# Fitting a nanobody to a DUF86 domain-containing protein

An aspartate stands out at this site, a charged residue on a helix otherwise lined with isoleucine, leucine and valine. It belongs to the target, a DUF86 domain-containing protein from a Chloroflexota bacterium. Every structure and outcome here reflects how a predictive model sees the interface, and none was measured in a lab.

Target sequence: MTRKRVYTDYLQDIAHYAEKAEQFVAGLDFEHFAANEEKTLAVTHALQIIGEAASHLPASLKQRYPDVSWVDIVGMRNLIVHGYYLVDLEVVWKTVQIDLPPLREVVAKMQRDLEQSDTDA

Starting nanobody: QVQLQESGGGLVQPGGSLRLSCAASGRTFEYFSMGWFRQAPGKGREFVASISYDGSITDYTDSVKGRFTISRDNAKNTMYLQMNNLKPEDTATYYCARRILFLYGRTEERYSHWGQGTQVTVSS

This is the structural model for those sequences.
Amino acid sequence: MTRKRVYTDYLQDIAHYAEKAEQFVAGLDFEHFAANEEKTLAVTHALQIIGEAASHLPASLKQRYPDVSWVDIVGMRNLIVHGYYLVDLEVVWKTVQIDLPPLREVVAKMQRDLEQSDTDA
Amino acid sequence: QVQLQESGGGLVQPGGSLRLSCAASGRTFEYFSMGWFRQAPGKGREFVASISYDGSITDYTDSVKGRFTISRDNAKNTMYLQMNNLKPEDTATYYCARRILFLYGRTEERYSHWGQGTQVTVSS
């Protein structure tokens, strides 16, 4: 049985590394991102961590937030782990630009729902 | 690079059935969720169905629920669309595509590596 405290750490990891990935690409366009191996490795690693954390969240919690494709987040981690040479940097870039901001909003809502919506918590 | 090839289209009478196949090249198929879209003449491409990379989650547009079944066989790198009780309104070119973004959406921007399409015509 998964307790709320156990998966709170996973939510924090998702939020933290989504923010990190966005910071790593801040001020870049795709061309400069793709040419910088330090940045591409860091962002890809952040996405892997996000996927690992998502895989530990209970299904009952994920079902309450169905606008997120939790299965695809885990699938991205599996691709990175098992087929890193097949990682398409345009997909990585689009994930950071398009998916991470709304994912952060959903995760923030999940965290507030667990904390009873106290704005100081 | 992944290439997708649809097959199984054809001419069928109303009430009939067809099974579409989408074969993928390479060894990355098992990592990607997939979808079927269709495009009738003079209209935009519309979402039909999707299936998660492991087959655990499926989604269907309302007009095909209960009549169409999406499935996949990762060992064969193939996705399928079983279409039963076909109606004239199902007439379209059907395309398969790979999902590329991990937030849920039924729009074309969530998909890439489109196949060439296969024609389904439902006519008496």

Numbering runs sequentially along each chain, with no antibody scheme. The aspartate is target D99, and the nanobody's CDR3 gathers around it while also reaching target D72. CDR2 rests on target V71, and CDR1 lies near target L79. Each candidate mutates the working design, meaning the best nanobody so far.

## Around target D72

The first candidate changes Y to H at position 31, R to E at position 99 and F to D at position 102. Binder Y31 lies against target N78, L79 and H82, and binder R99 forms a salt bridge with target D72. Binder F102 nestles among target D72, I73, T95, D99 and L103, with backbone hydrogen bonds to S69 and D99.

Predicted affinity falls sharply, and the nanobody has no reliable placement. Two new carboxylates near the target's aspartates are plausible culprits, though the mutations cannot be judged separately.

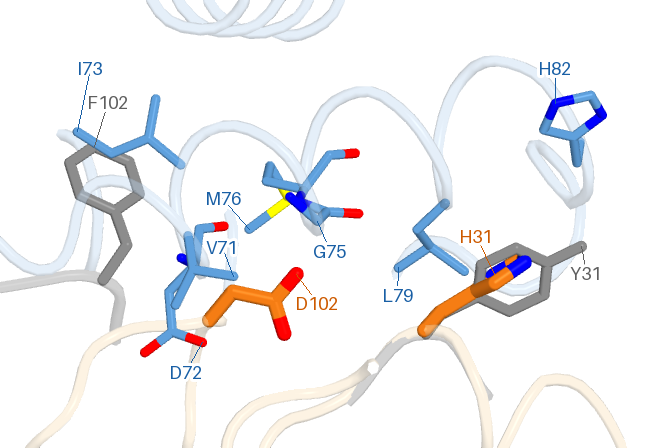
F to D at position 102 and Y to H at position 31 are overlaid on the earlier pose, with old side chains gray, new ones orange and target residues, including D72, I73 and L79, blue. Here and below, any dashes link polar atoms that lie close in one sampled model; the discussion ignores those that don't recur across predictions.

Next come S to G at position 33, D to T at position 54 and I to P at position 100. Binder S33 hydrogen-bonds to target D72, D54 grazes target V71, and I100 touches target V91. This candidate ranks far lower, and its binding mode is uncertain. Proline restricts the backbone and may distort CDR3, but it is not tested alone.

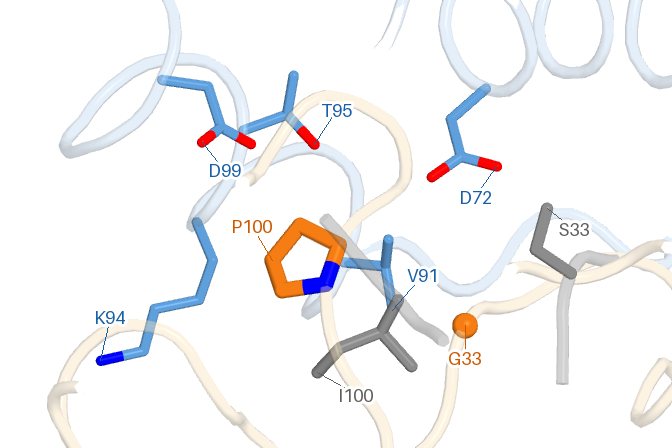
I to P at position 100 and S to G at position 33 appear with target D72, V91 and T95.

A single mutation, S to D at position 33, replaces the serine that hydrogen-bonds to target D72. It is expected to reduce affinity greatly, and no convincing pose emerges. Repulsion between the neighbouring carboxylates is the likely cause.

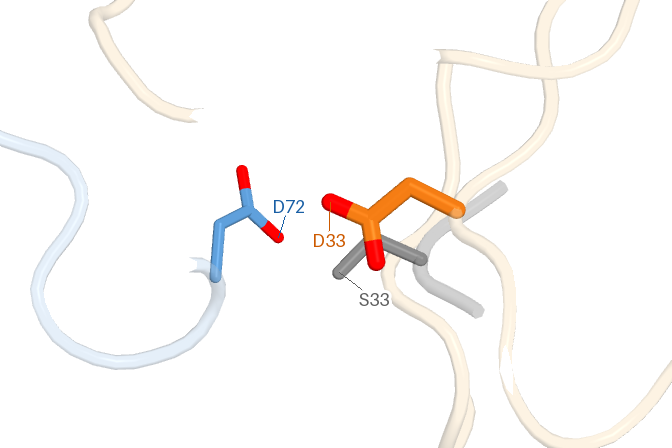
S to D at position 33 is shown beside target D72.

R to H at position 99 changes the salt-bridge partner of target D72. The candidate ranks lower, with no dependable docking geometry. Histidine is shorter than arginine and mostly neutral, so it probably cannot sustain the ion pair.

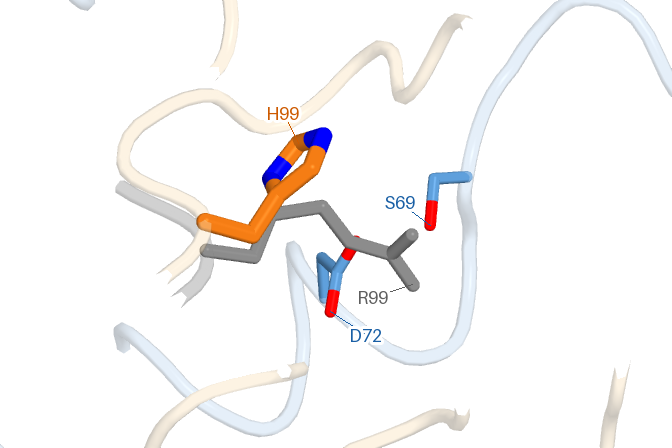
R to H at position 99 is shown with target S69 and D72.

Y to H at position 53 swaps the ring that covers target V71 and G75. Predicted affinity falls, and the pose is again unresolved. Glycine leaves a shallow patch on a helix, which tyrosine may cover better than the smaller, more polar histidine.

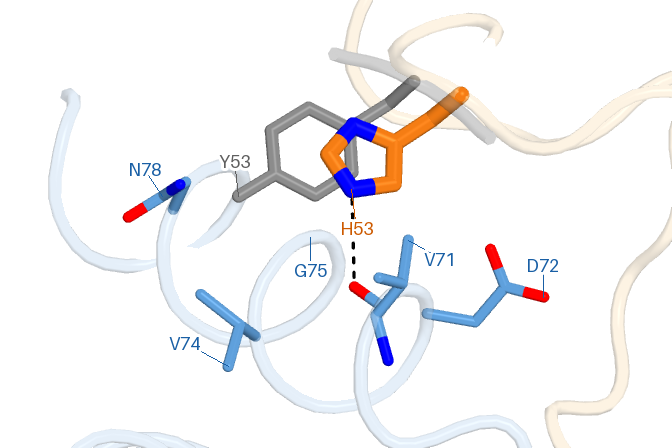
Y to H at position 53 appears near target V71, V74 and G75.

## CDR3 and the helix carrying target D99

Still on the starting sequence, a candidate combines L to F at position 101, L to F at position 103 and Y to R at position 104. Binder L101 touches target K94, I98 and D99, while binder L103 touches target V68, D99 and P102. The backbone of binder Y104 pairs with that of target D67.

The set is expected to enhance affinity and becomes the working design. Binder F101 now faces target D72, M76 and V91, and its backbone bonds to D99. Binder F103 loses the leucine's backbone bond to target D99 but extends to target D67, L103 and V106. Binder R104 keeps the backbone pairing and leans on target S69. Broader hydrophobic coverage by the rings may explain the gain, although binder I100 leaves target V91.

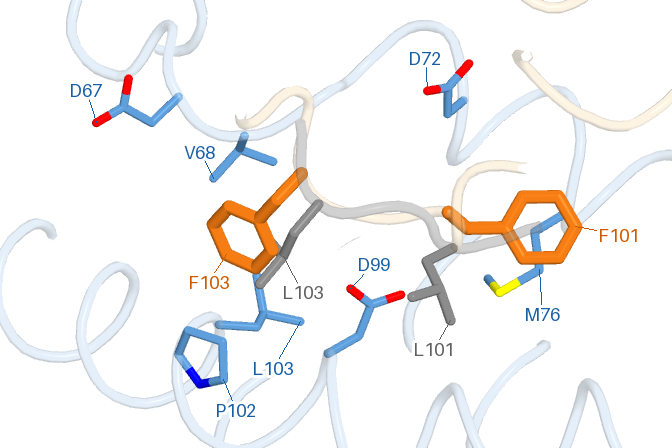
L to F at positions 101 and 103 is shown with target V68, M76, D99 and P102.

The following candidate makes S to G at position 33, I to L at position 100 and S to D at position 112. At this stage binder S33 bonds to target D72, I100 rests on target I98 and D99, and S112 meets target K94.

Predicted affinity rises, and all three are carried forward. Binder L100 lies along target K94 and I98, and D112 adds a hydrogen bond to target K94 involving the backbone. Binder G33 only brushes target D72, but Y53 gains a backbone bond to that aspartate and contact with target V74. The serine's bond thus looks dispensable here. Glycine may let CDR2 settle closer, and an acid may suit the nearby lysine.

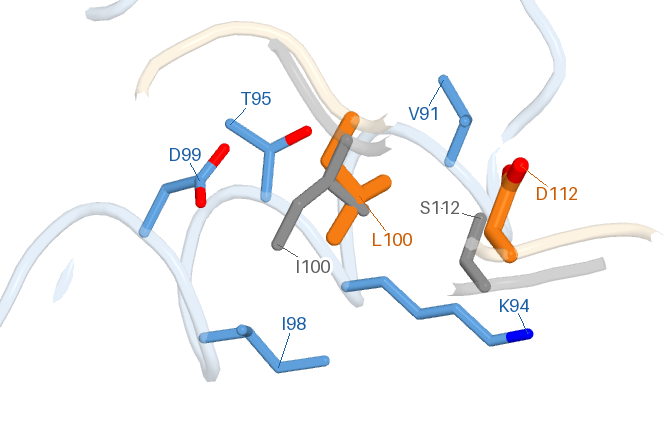
I to L at position 100 and S to D at position 112 appear with target K94, I98 and D99.

## CDR2 and the salt bridge to target D99

S to I at position 52, Y to H at position 53 and R to V at position 110 come together. Binder S52 touches target V71, Y53 covers target V71, V74 and G75, and R110 pairs with target D99. The combination is predicted to destabilize the complex severely, leaving no trustworthy pose. Histidine at 53 is already unfavourable alone, and removing a salt bridge probably adds to the cost.

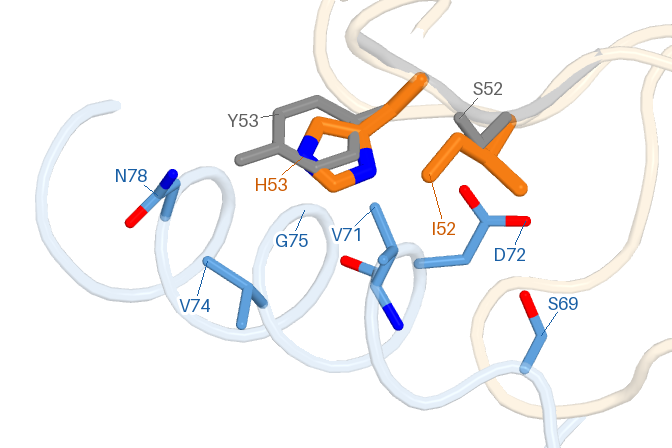
Y to H at position 53 and S to I at position 52 are overlaid on the earlier pose near target V71, V74 and G75.

Another candidate has S to R at position 56, E to Y at position 109 and R to E at position 110. Binder S56 and E109 skim target V71 and I98 respectively, while R110 bridges to target D99. It ranks lower than the working design. Binder R56 stays marginal and Y109 settles on target I98, but E110 has no lasting contact. The charge reversal likely costs more than the tyrosine returns.

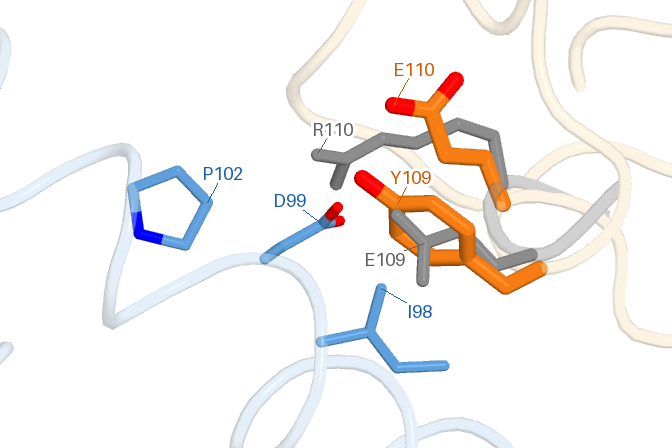
R to E at position 110 and E to Y at position 109 are shown with target I98, D99 and P102.

## The hydrophobic centre and the CDR1 edge

Three neighbours change together: L to D at position 100, F to L at position 101 and F to L at position 102. Binder L100 contacts target K94 and I98, and F101 contacts target M76. Binder F102 fills a pocket formed by target I50, I73, M76, T95, D99, L100 and L103.

Predicted affinity drops steeply. Binder D100 hardly engages, and L101 turns back toward target K94, I98 and D99. Binder L102 keeps its backbone bonds but reaches only target I73, M76 and D99. Poorer hydrophobic filling seems likely, and a new salt bridge from binder D112 to target K94 does not make up the loss.

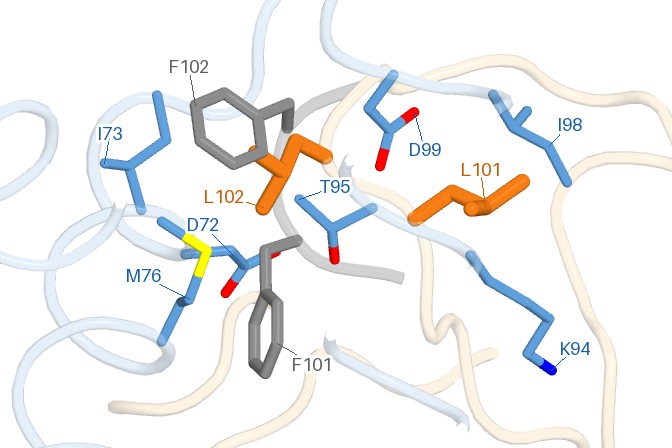
F to L at positions 101 and 102 appears among target I73, M76, I98 and D99.

Y to G at position 31 removes the ring lying on target N78 and L79. This is expected to reduce affinity. The glycine makes only glancing contact with target G75, M76 and L79. Binder F101 picks up target L79, while Y53 loses target V74. The tyrosine probably supplies useful surface and may also steady CDR2.

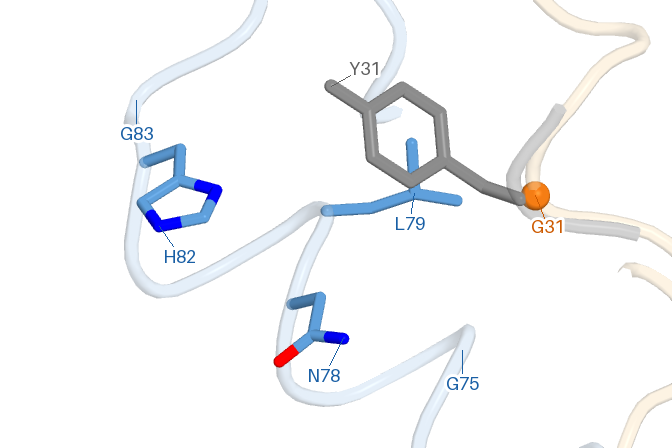
Y to G at position 31 is shown with target N78, L79 and H82.

F to M at position 102 replaces the ring in the pocket around target I73, M76 and L103. The mutation is predicted to stabilize the complex and joins the working design. Methionine keeps the backbone bonds to target S69 and D99 and every pocket partner except I50, while binder F103 loses touch with target D99. The contacts alone do not explain the gain. Perhaps a long, flexible chain fits with less strain than a ring while reaching deeper than leucine.

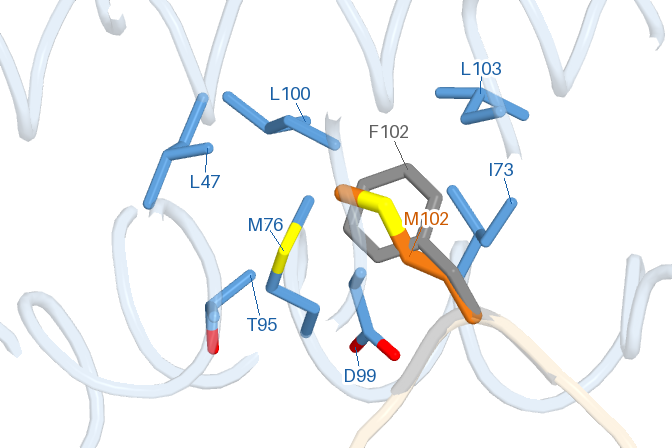
F to M at position 102 appears among target I73, M76, T95, L100 and L103.

Next are T to E at position 28, F to I at position 32 and R to G at position 106. Binder T28 touches target L86, F32 touches target L79 and V91, and R106 has no regular partner. Predicted affinity is essentially unchanged, so the working design stays. Binder E28 still meets target L86, while I32 disengages. Gains elsewhere, including a salt bridge from binder R98 to target D88, may offset that loss.

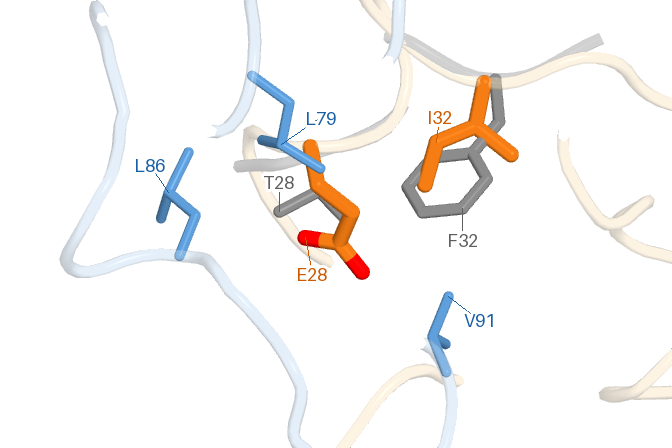
T to E at position 28 and F to I at position 32 are shown with target L79, L86 and V91.

## The CDR3 tip and its flanks

One candidate combines F to L at position 101, M to L at position 102 and R to K at position 104. Binder F101 rests on target M76, M102 occupies the pocket, and R104 meets target D67 and S69.

It ranks much lower. Binder L101 scarcely reaches the target, and L102 misses target L100 and L103. Binder K104 retains arginine's contacts and adds a hydrogen bond to the backbone of target P66, so the leucines are the likelier cause.

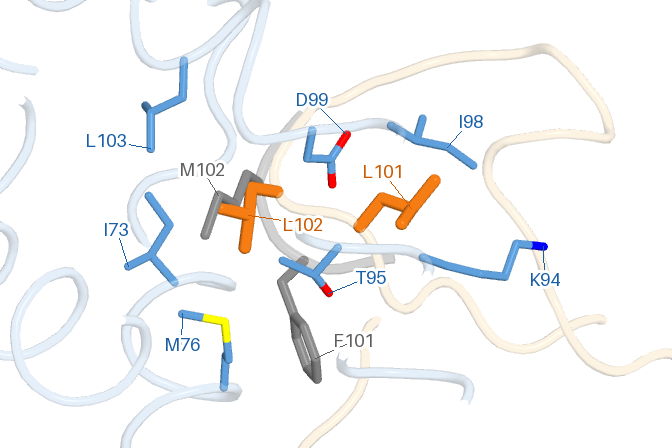
M to L at position 102 and F to L at position 101 appear with target I73, M76 and L103.

R to L at position 27, S to Y at position 52 and R to Q at position 99 span all three loops. The original residues contact target L86, V71 and D72, respectively. A large fall in predicted affinity follows. Each replacement keeps its partner, but binder Q99 offers target D72 only a neutral hydrogen bond. Losing the charge is a reasonable explanation, though bulk at 52 could contribute.

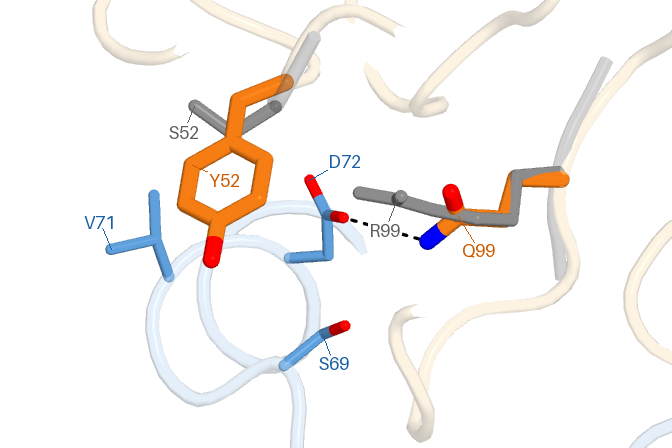
S to Y at position 52 and R to Q at position 99 are shown with target S69, V71 and D72.

Another set is R to M at position 99, F to T at position 101 and R to K at position 104. Binder R99 pairs with target D72, F101 covers target M76, and R104 lies by target D67 and S69.

These mutations are predicted to destabilize the complex strongly, and the nanobody shifts. Binder M99 finds no stable partner, T101 moves to target K94, T95 and I98, and K104 bonds to target S69 and D72. CDR1 contacts rearrange too. The salt bridge and ring may together hold the loop in register.

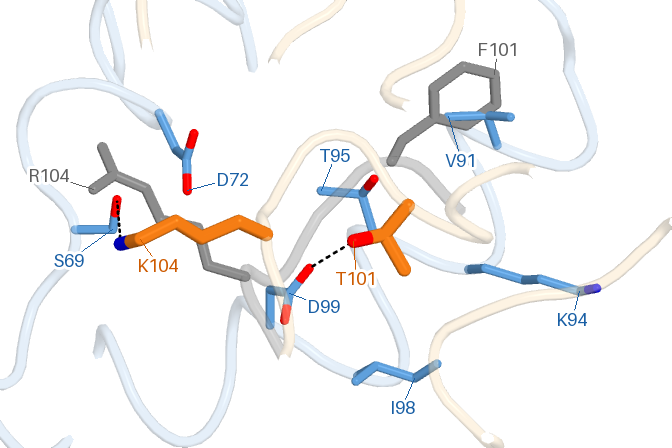
F to T at position 101 and R to K at position 104 appear near target S69, D72 and D99, with the old binder overlaid on the new pose.

D to I at position 54 is combined with L to F at position 100 and F to Y at position 103. Binder D54 grazes target V71, L100 lies on target K94 and I98, and F103 covers target D67, V68, P102, L103 and V106. The candidate is expected to reduce affinity substantially and cannot be placed with confidence. Crowding at 100 or a partly buried hydroxyl at 103 could be responsible, but there are no contacts to check.

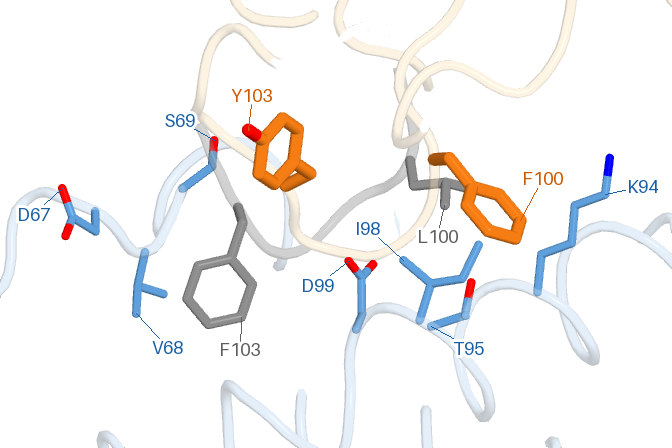
F to Y at position 103 and L to F at position 100 are overlaid on the earlier pose near target V68, K94 and I98.

## What this target wants from a binder

The best design overall carries G33, L100, F101, M102, F103, R104 and D112. It ranks far higher than the start, and its interface is predicted with confidence.

Final nanobody: QVQLQESGGGLVQPGGSLRLSCAASGRTFEYFGMGWFRQAPGKGREFVASISYDGSITDYTDSVKGRFTISRDNAKNTMYLQMNNLKPEDTATYYCARRLFMFRGRTEERYDHWGQGTQVTVSS

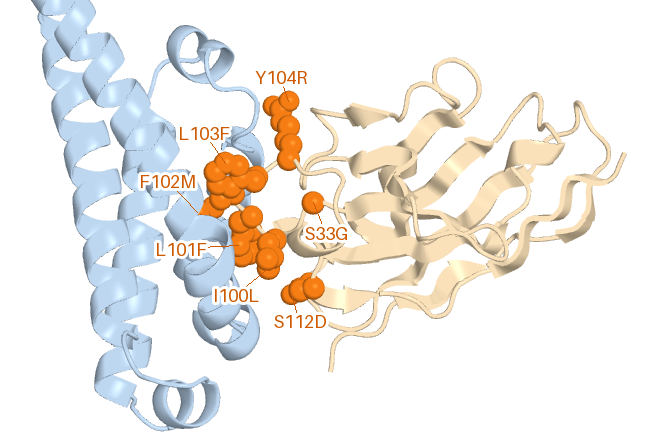
The whole final complex shows the target in pale blue and the binder in pale orange, with side chains that differ from the start as orange spheres.

The predictions favor a hydrophobic CDR3 tip held by backbone hydrogen bonds to target D67, S69 and D99. Methionine is the preferred pocket residue among those tried at binder position 102, ahead of phenylalanine in a direct comparison. Leucine at 100 and phenylalanine at 101 and 103 also look favourable, though that evidence comes from combined mutations.

Around this core, the predictions favor binder R99 opposite target D72 and, less certainly, binder R110 opposite target D99. They prefer tyrosine at binder positions 31 and 53, and a small, uncharged residue at 33. They disfavor acids facing either target aspartate, as well as combinations with leucine at 102, a smaller residue at 101, or proline, aspartate or phenylalanine at 100.